Client: The target is anaphase-promoting complex subunit 2 from flowering plants: MIDSSKTSVYGGSCEELLVGDEEGERCVASIEDQIRIEMTIYEKFIMGMLTNFGSMALDRIHNTLKMFCVADPTYDKSLQQLQSFLSGLVSEEKLELRDGMYFLKK
The starting nanobody, numbered sequentially along its chain, is: DVQLVESGGGVVQPGGSLRLSCVASGYTGKFLFMGWYRQAPGKEREKVAHIAFDDLTLYADSAKGRFTISRDESKNTVYLQMNSLRPEDTAAYYCRAVNFEDLRDYWGQGTLVTVSS

Structure prediction before any mutation:
């Protein structure tokens, strides 16, 4: 929190806190947290694709999102950023990754 | 075979409204998403709006706030309500659908929208 910086428990690096008081929650989110927030609107779309196809590789998920997205919001994530988001869903036990393919976790 | 048929195009004055419809026939499954594209003379085709199977809607910046995409699942129809039309909205408007089964694209033949005084 706290970006850091300060400690806090910060664990991290906030920058500040800018605003001085103990509100540890005023810190700026990490890059990974920001990707997660931006991608949350697509989570249900991704789950629907996996329900239908059973499994999909990273690049197929990526290309389908590029086909679906328009300008607001713009889908500007790299494959690595998408992979990071999907890894979060695996950690939350919403997906599994096996041999390069993502599956829904039941 | 799947066919998409657009309707609702026409000539309107600036500030006017039109409602486009696109009816899909020949397909009994669900589409992953459907949407509208447009192509003005001399320009590349561009996305206007998409609506997904779960009703998530996305819009181009030029359409946001003026156009509304919607669908009627019981009729396999997608609509584009276009309000506050401007001369730069003049284009051929095309319906697109992508099926769930194999992500195949389908396109309609287009309906012409002309905004002029």
């Amino acid at each position: 929190m706290i970006d850091s910086s300060k400690t806090s428990v910060y664990g991290g690096s906030c920058e500040e806190l800018l605003v001085g008081d103990e509100e540890g929650e005023r810190c700026v989110a990490s890059i990974e947290d920001q990707i997660r927030i931006e991608m949350t609107i697509y989570e249900k779309f991704i789950m629907g694709m996996l329900t239908n196809f059973g499994s999909m590789a990273l690049d197929r998920i990526h290309n389908t999102l590029k086909m679906f997205c328009v300008a607001d919001p713009t889908y500007d994530k790299s494959l690595q950023q998408l992979q990071s988001f999907l890894s979060g869903l695996v950690s939350e036990e919403k997906l599994e990754l096996r041999d390069g393919m993502y599956f829904l976790k039941k | 075979d799947v066919q998409l048929v657009e309707s609702g195009g026409g000539v309107v004055q600036p500030g006017g409204s039109l409602r486009l419809s696109c009816v899909a026939s020949g397909y009994t499954g669900k589409f992953l998403f459907m949407g509208w594209y447009r192509q003005a003379p001399g320009k590349e085709r561009e996305k206007v709006a998409h609506i997904a199977f779960d009703d998530l809607t996305l819009y181009a910046d030029s359409a946001k706030g003026r156009f509304t995409i919607s669908r009627d699942e019981s009729k396999n129809t997608v609509y584009l309500q276009m309000n506050s039309l401007r001369p730069e909205d003049t284009a051929a408007y095309y319906c697109r659908a992508v099926n769930f089964e194999d992500l195949r694209d389908y396109w309609g033949q287009g309906t012409l929208v002309t905004v002029s005084s």

Consultant: All structures and binding effects discussed here are computed predictions, not measurements.

Client: The first mutant pairs D54F in CDR2 with F100Q in CDR3. Binder D54 grazes target K44 and F45, while binder F100 contacts target N52. What happens?

Consultant: The modelled interface improves greatly, making this the running best. The pose shifts: F54 lies against target G48 and T51, while Q100 meets target F53 and forms a backbone hydrogen bond with target R60. A ring probably suits the exposed helix surface at glycine better than a charge, but neither swap can be credited alone.

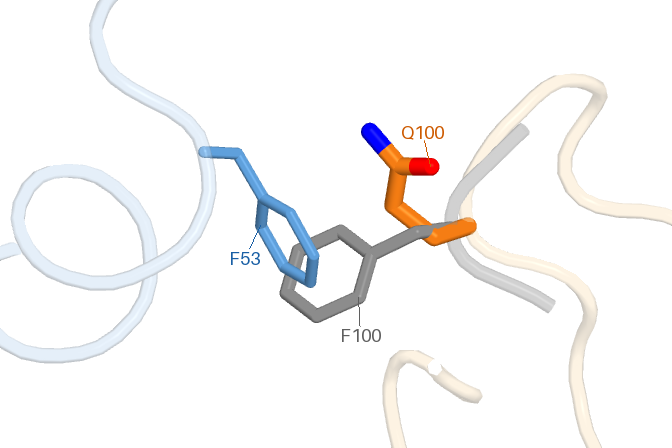
F100Q beside target F53, with the old side chain gray, the new one orange and target residues blue. Here and below, any dashes link polar atoms that lie close in one sampled model; the text counts only contacts that most of the models share.

Client: What about F33L with L58R? Binder F33, in CDR1, rests on target M67 and F68. Binder L58, in CDR2, touches target I41, F68, C69 and P73.

Consultant: Predicted binding is much weaker, and no reliable pose emerges. Arginine may put a charge into a nonpolar patch, though losing the ring at 33 could also matter.

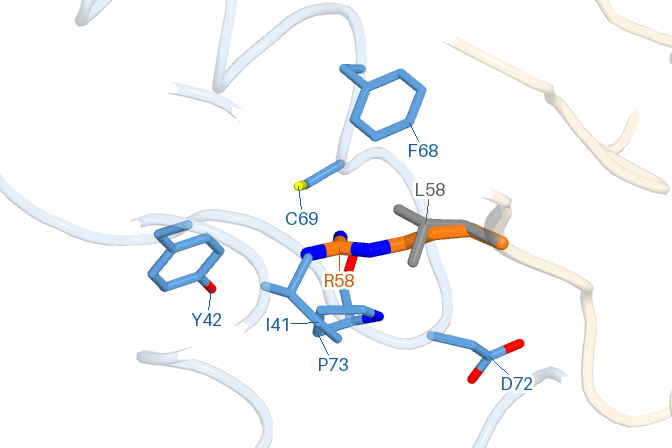
L58R with target I41, Y42, F68, C69, D72 and P73.

Client: And F33V with Q100D, changing the binder's contacts with target M67 and F68, and with target F53 and R60?

Consultant: This is a far poorer predicted binder, with no dependable placement. Valine may be too short, or aspartate may be unwelcome beside the target's aromatic ring.

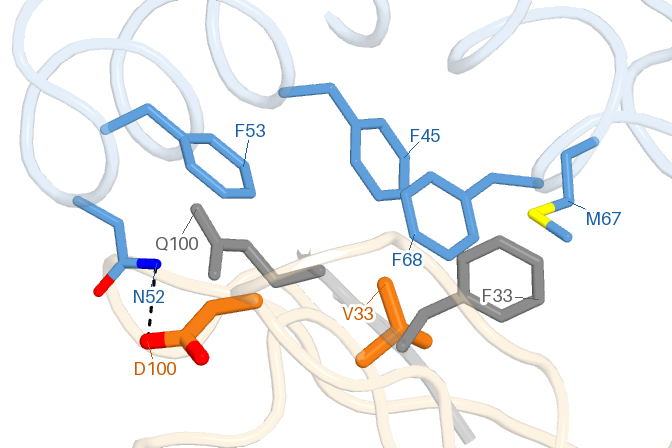
Q100D and F33V with target F45, N52, F53, M67 and F68.

Client: Suppose L58R comes with Q100M. The binder's leucine sits in the patch around target F68, and its glutamine lies against target F53.

Consultant: The modelled interface deteriorates sharply, leaving the pose uncertain. Both mutants containing L58R fare this way, which casts suspicion on arginine without isolating it.

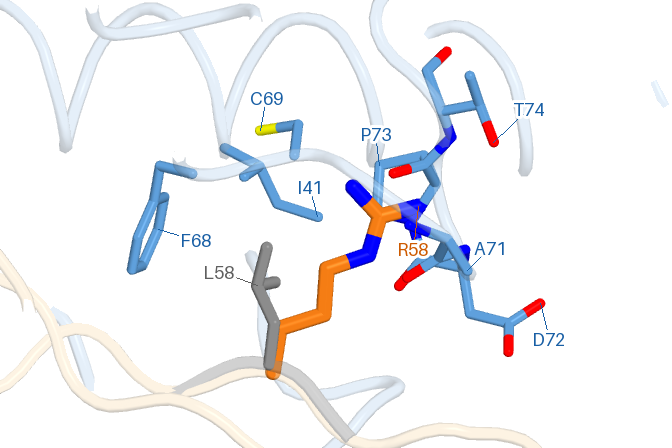
L58R with target I41, F68, C69 and A71 through T74.

Client: Next are H50V and F53Y in CDR2. Binder H50 touches target F68 and hydrogen-bonds to its backbone. Binder F53 contacts target N52 and F53.

Consultant: Predicted binding is weaker. V50 still touches target F68, but its side chain cannot make the hydrogen bond. Y53 keeps target N52 and loses target F53. Either loss could explain the decline.

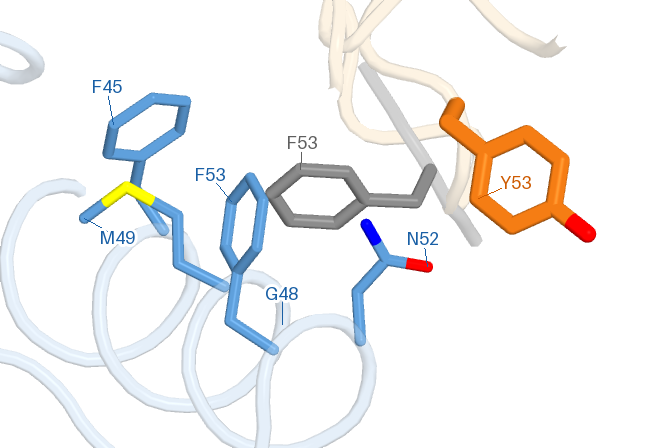
F53Y with target F45, G48, M49, N52 and F53.

Client: What does D102G do? This CDR3 aspartate has no consistent contact with the target.

Consultant: It is predicted to stabilize the complex and joins the running best. G102 only brushes target R60, but binder K30 and F33 gain contacts with target N52 and F45, respectively. The benefit is probably indirect, perhaps because glycine lets the loop settle differently.

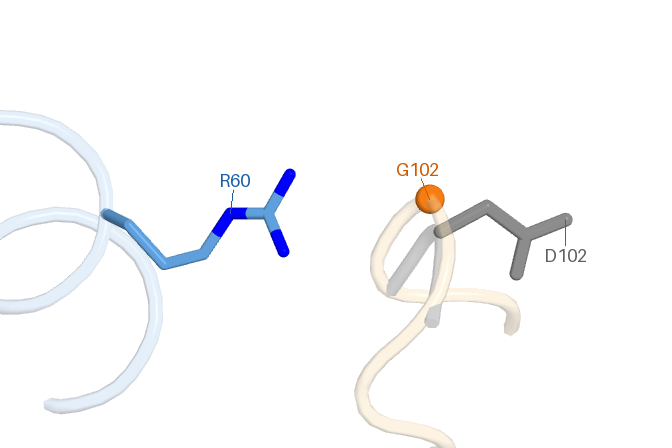
D102G near target R60.

Client: How about A52N, where the binder's CDR2 alanine nestles against target F45 and F68?

Consultant: That swap alone gives a far poorer predicted binder, which cannot be placed with confidence. The space beside those rings probably suits a small nonpolar group, whereas asparagine adds bulk and an amide that needs hydrogen-bond partners.

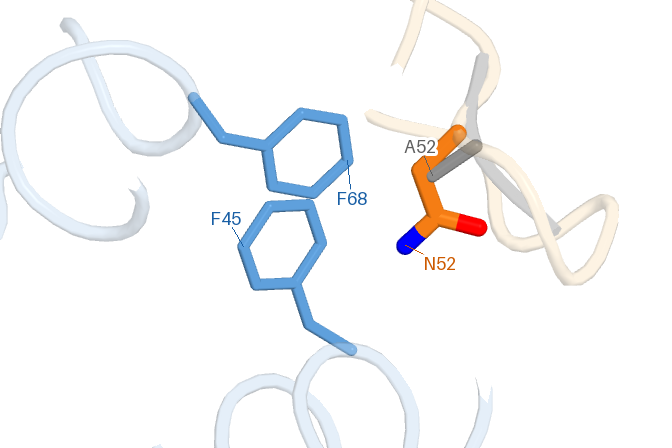
A52N with target F45 and F68.

Client: D105E lengthens a CDR3 side chain that just reaches target M67. Does that matter?

Consultant: Predicted binding is essentially unchanged, so the running best keeps D105. E105 has no persistent target contact. Binder F54 gains contacts while binder K30 loses some, and this peripheral position seems indifferent to which acid it carries.

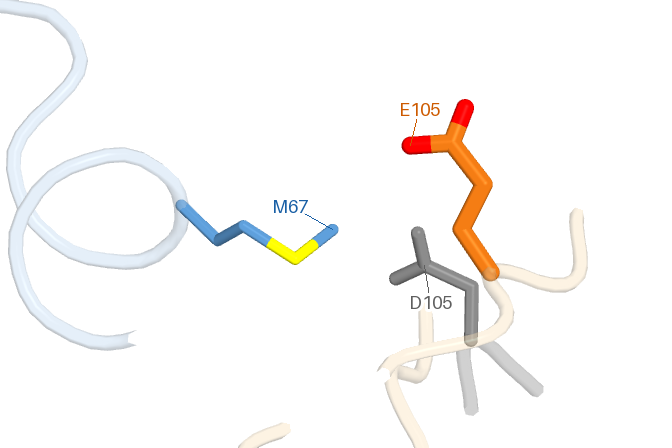
D105E near target M67.

Client: Now take Y59H in CDR2 with G102F. Binder Y59 skims target D72, and binder G102 skims target R60.

Consultant: The pair is predicted to destabilize the complex severely, with no trustworthy pose. Such light contacts don't explain it. Phenylalanine might restrict or crowd CDR3, or the tyrosine might support the nanobody's own structure.

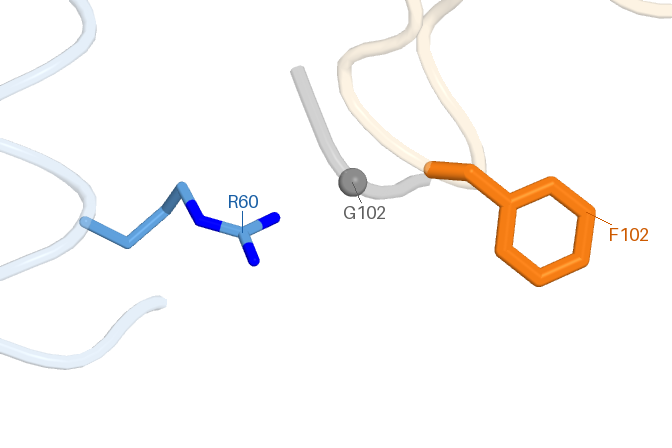
G102F near target R60.

Client: What of I51L? This CDR2 isoleucine makes only glancing contact with target F68.

Consultant: Predicted binding is far weaker, and the pose becomes unreliable. Direct contacts offer little explanation. Isoleucine's branching may help position its neighbors, binder H50 and A52, which both touch target F68.

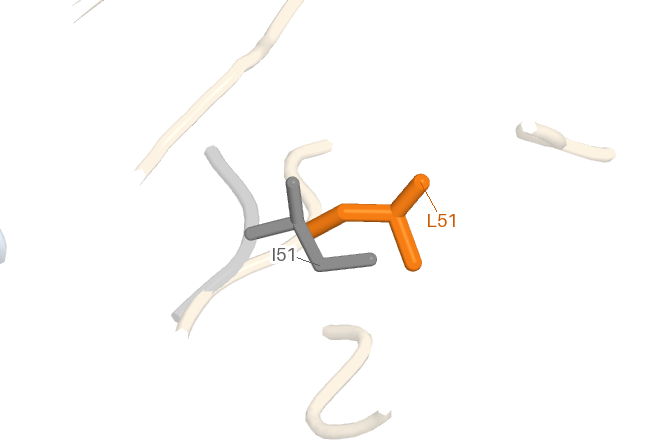
I51L, with no target residue close enough to be drawn.

Client: Then comes F53Y with G102D. Binder F53 now spans target G48, M49, N52 and F53, while binder G102 lightly touches target R60.

Consultant: The modelled interface deteriorates greatly. Y53 retains target N52 and F53 but loses G48 and M49, and D102 only grazes target R60. Restoring aspartate undoes an earlier gain, and tyrosine's hydroxyl may fit poorly too, although F53Y never appears alone.

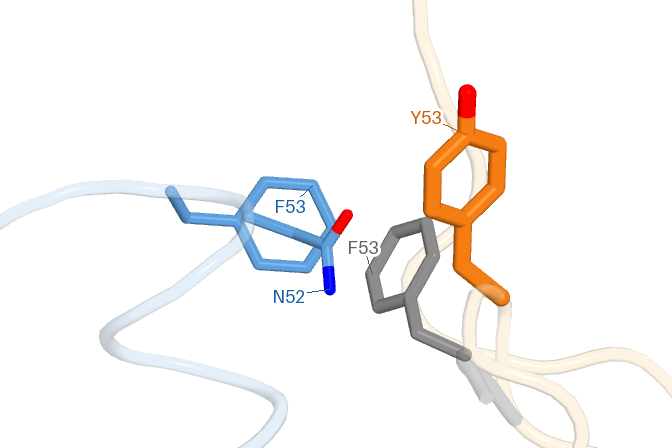
F53Y with target N52 and F53.

Client: And L32F? Binder L32, in CDR1, sits against target M49, F53 and T64.

Consultant: It makes a much poorer predicted binder, without a credible pose. Both side chains are hydrophobic, so shape is the likely issue: a rigid ring may not fit where leucine tucks between the target's helices.

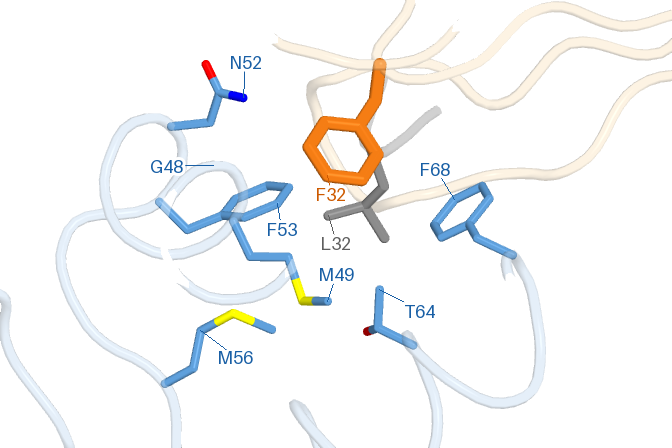
L32F with target G48, M49, N52, F53, M56, T64 and F68.

Client: What about D55G with Q100F? Binder D55, in CDR2, has no lasting target contact. Binder Q100 touches target F53 and has its backbone hydrogen bond with target R60.

Consultant: Predicted binding is stronger, and both swaps enter the running best. F100, the original residue, keeps that bond and now lies against target M49, F53, M56, R60 and T64. Filling this largely nonpolar hollow plausibly helps. G55 makes no steady contact, but could contribute through loop flexibility or charge removal, so the credit remains unassigned.

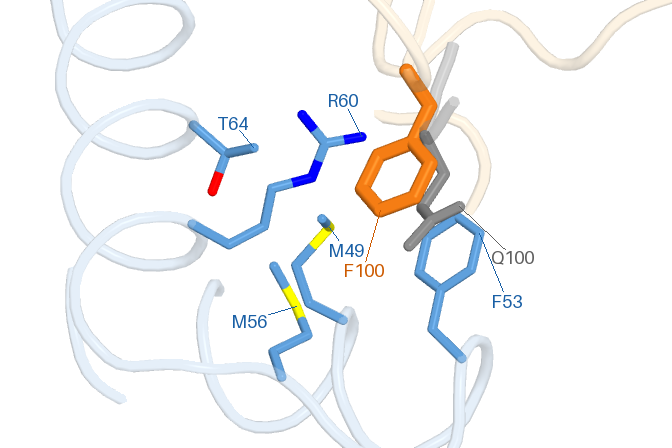
Q100F with target M49, F53, M56, R60 and T64.

Client: How does F54L fare? Binder F54 currently covers target F45, G48 and M49.

Consultant: The swap is predicted to destabilize the complex greatly. L54 touches target G48 and T51, missing F45 and M49, and binder F100 also loses target M49. Hydrophobicity alone seems insufficient here, and the broad, flat ring probably matters.

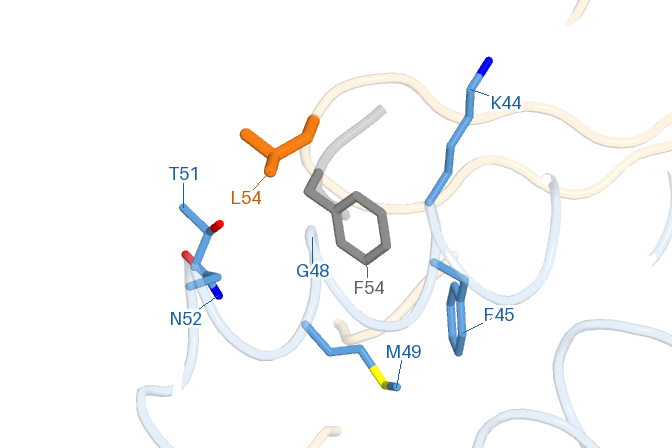
F54L with target K44, F45, G48, M49, T51 and N52.

Client: What happens with F33M, where the binder's ring lies on target M67 and F68?

Consultant: The modelled interface is about as good as before, and F33 stays. M33 keeps target F68 but loses M67, while binder F53 gains target M49. A ring therefore seems dispensable, with a long, flexible nonpolar chain able to stand in.

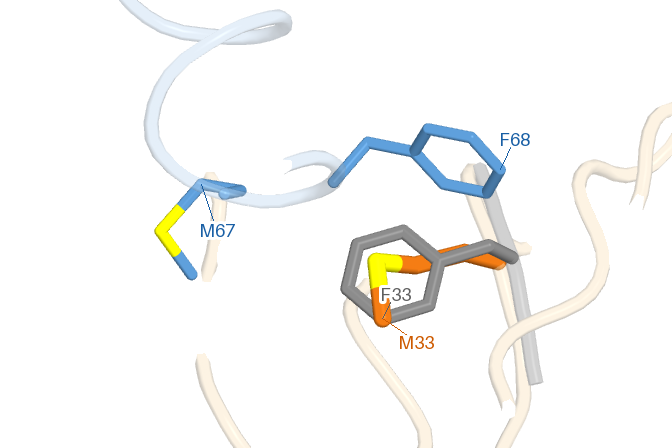
F33M with target M67 and F68.

Client: Consider L58Y with V98N. Binder L58 contacts target I41, F68, C69 and P73, and binder V98, in CDR3, touches target M67.

Consultant: Predicted binding is much weaker, with no convincing arrangement of the complex. Tyrosine may overfill the leucine's site, or asparagine may be too polar beside methionine. The pairing leaves both possibilities open.

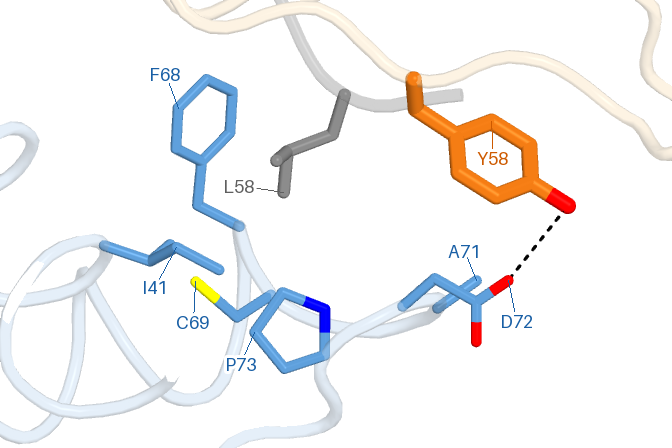
L58Y with target I41, F68, C69, A71, D72 and P73.

Client: And F54G with E101Y? Binder F54 covers target F45, G48 and M49, while binder E101, in CDR3, makes a backbone hydrogen bond with target R60.

Consultant: This mutant is a far poorer predicted binder, and its pose is unresolved. Removing the ring is a likely cause, given the result with leucine, though losing an acid near target R60 may contribute.

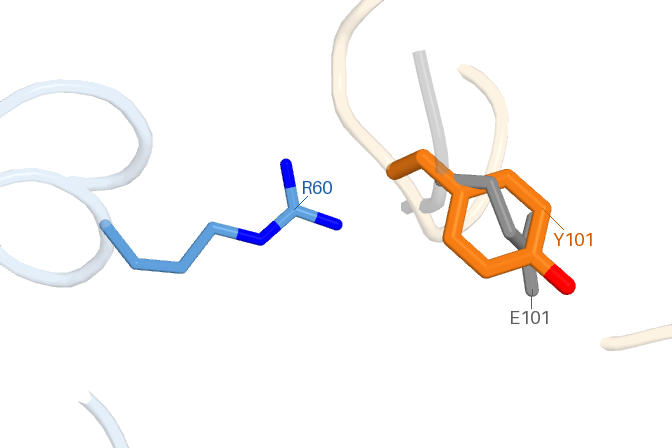
E101Y near target R60.

Client: Which design comes out on top?

Consultant: The one carrying D54F, D55G and D102G, with position 100 back to phenylalanine. It is a far better predicted binder than the start, with a confidently modelled interface: DVQLVESGGGVVQPGGSLRLSCVASGYTGKFLFMGWYRQAPGKEREKVAHIAFFGLTLYADSAKGRFTISRDESKNTVYLQMNSLRPEDTAAYYCRAVNFEGLRDYWGQGTLVTVSS

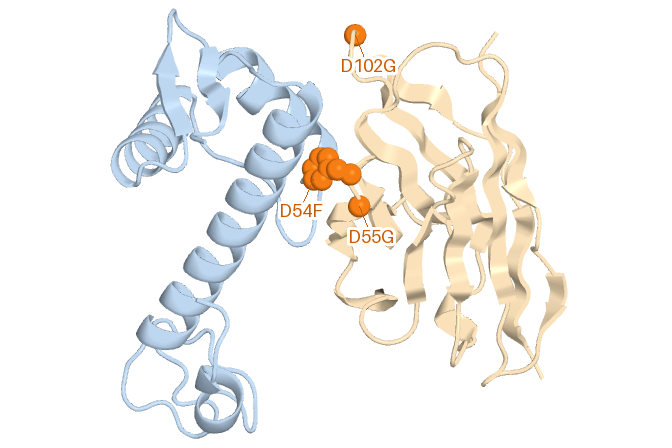
The whole final complex, with the target pale blue, the binder pale orange and side chains that differ from the start as orange spheres.

Client: So what does this target want from a binder?

Consultant: The predictions favor closely fitted nonpolar side chains over its helices. They favor phenylalanine at binder 54, covering target F45, G48 and M49, and, less certainly, at binder 100, between target M49, F53 and R60, and at binder 53, against target N52 and F53.

Around target F68, they favor small A52, leucine at 58, and phenylalanine or methionine at 33 on the binder, with H50 supplying a hydrogen bond. Binder L32 and V98 meet target M49 and M67, respectively, and binder 100 and 101 form backbone hydrogen bonds with target R60. Away from the main contacts, the predictions favor keeping binder I51 and using glycine at 102, and possibly at 55.

They argue against a ring at binder 32, a larger polar residue at 52, and giving up the ring at 54. Charge or extra bulk at 58 and tyrosine at 53 also look unfavorable, though that evidence comes only from paired swaps.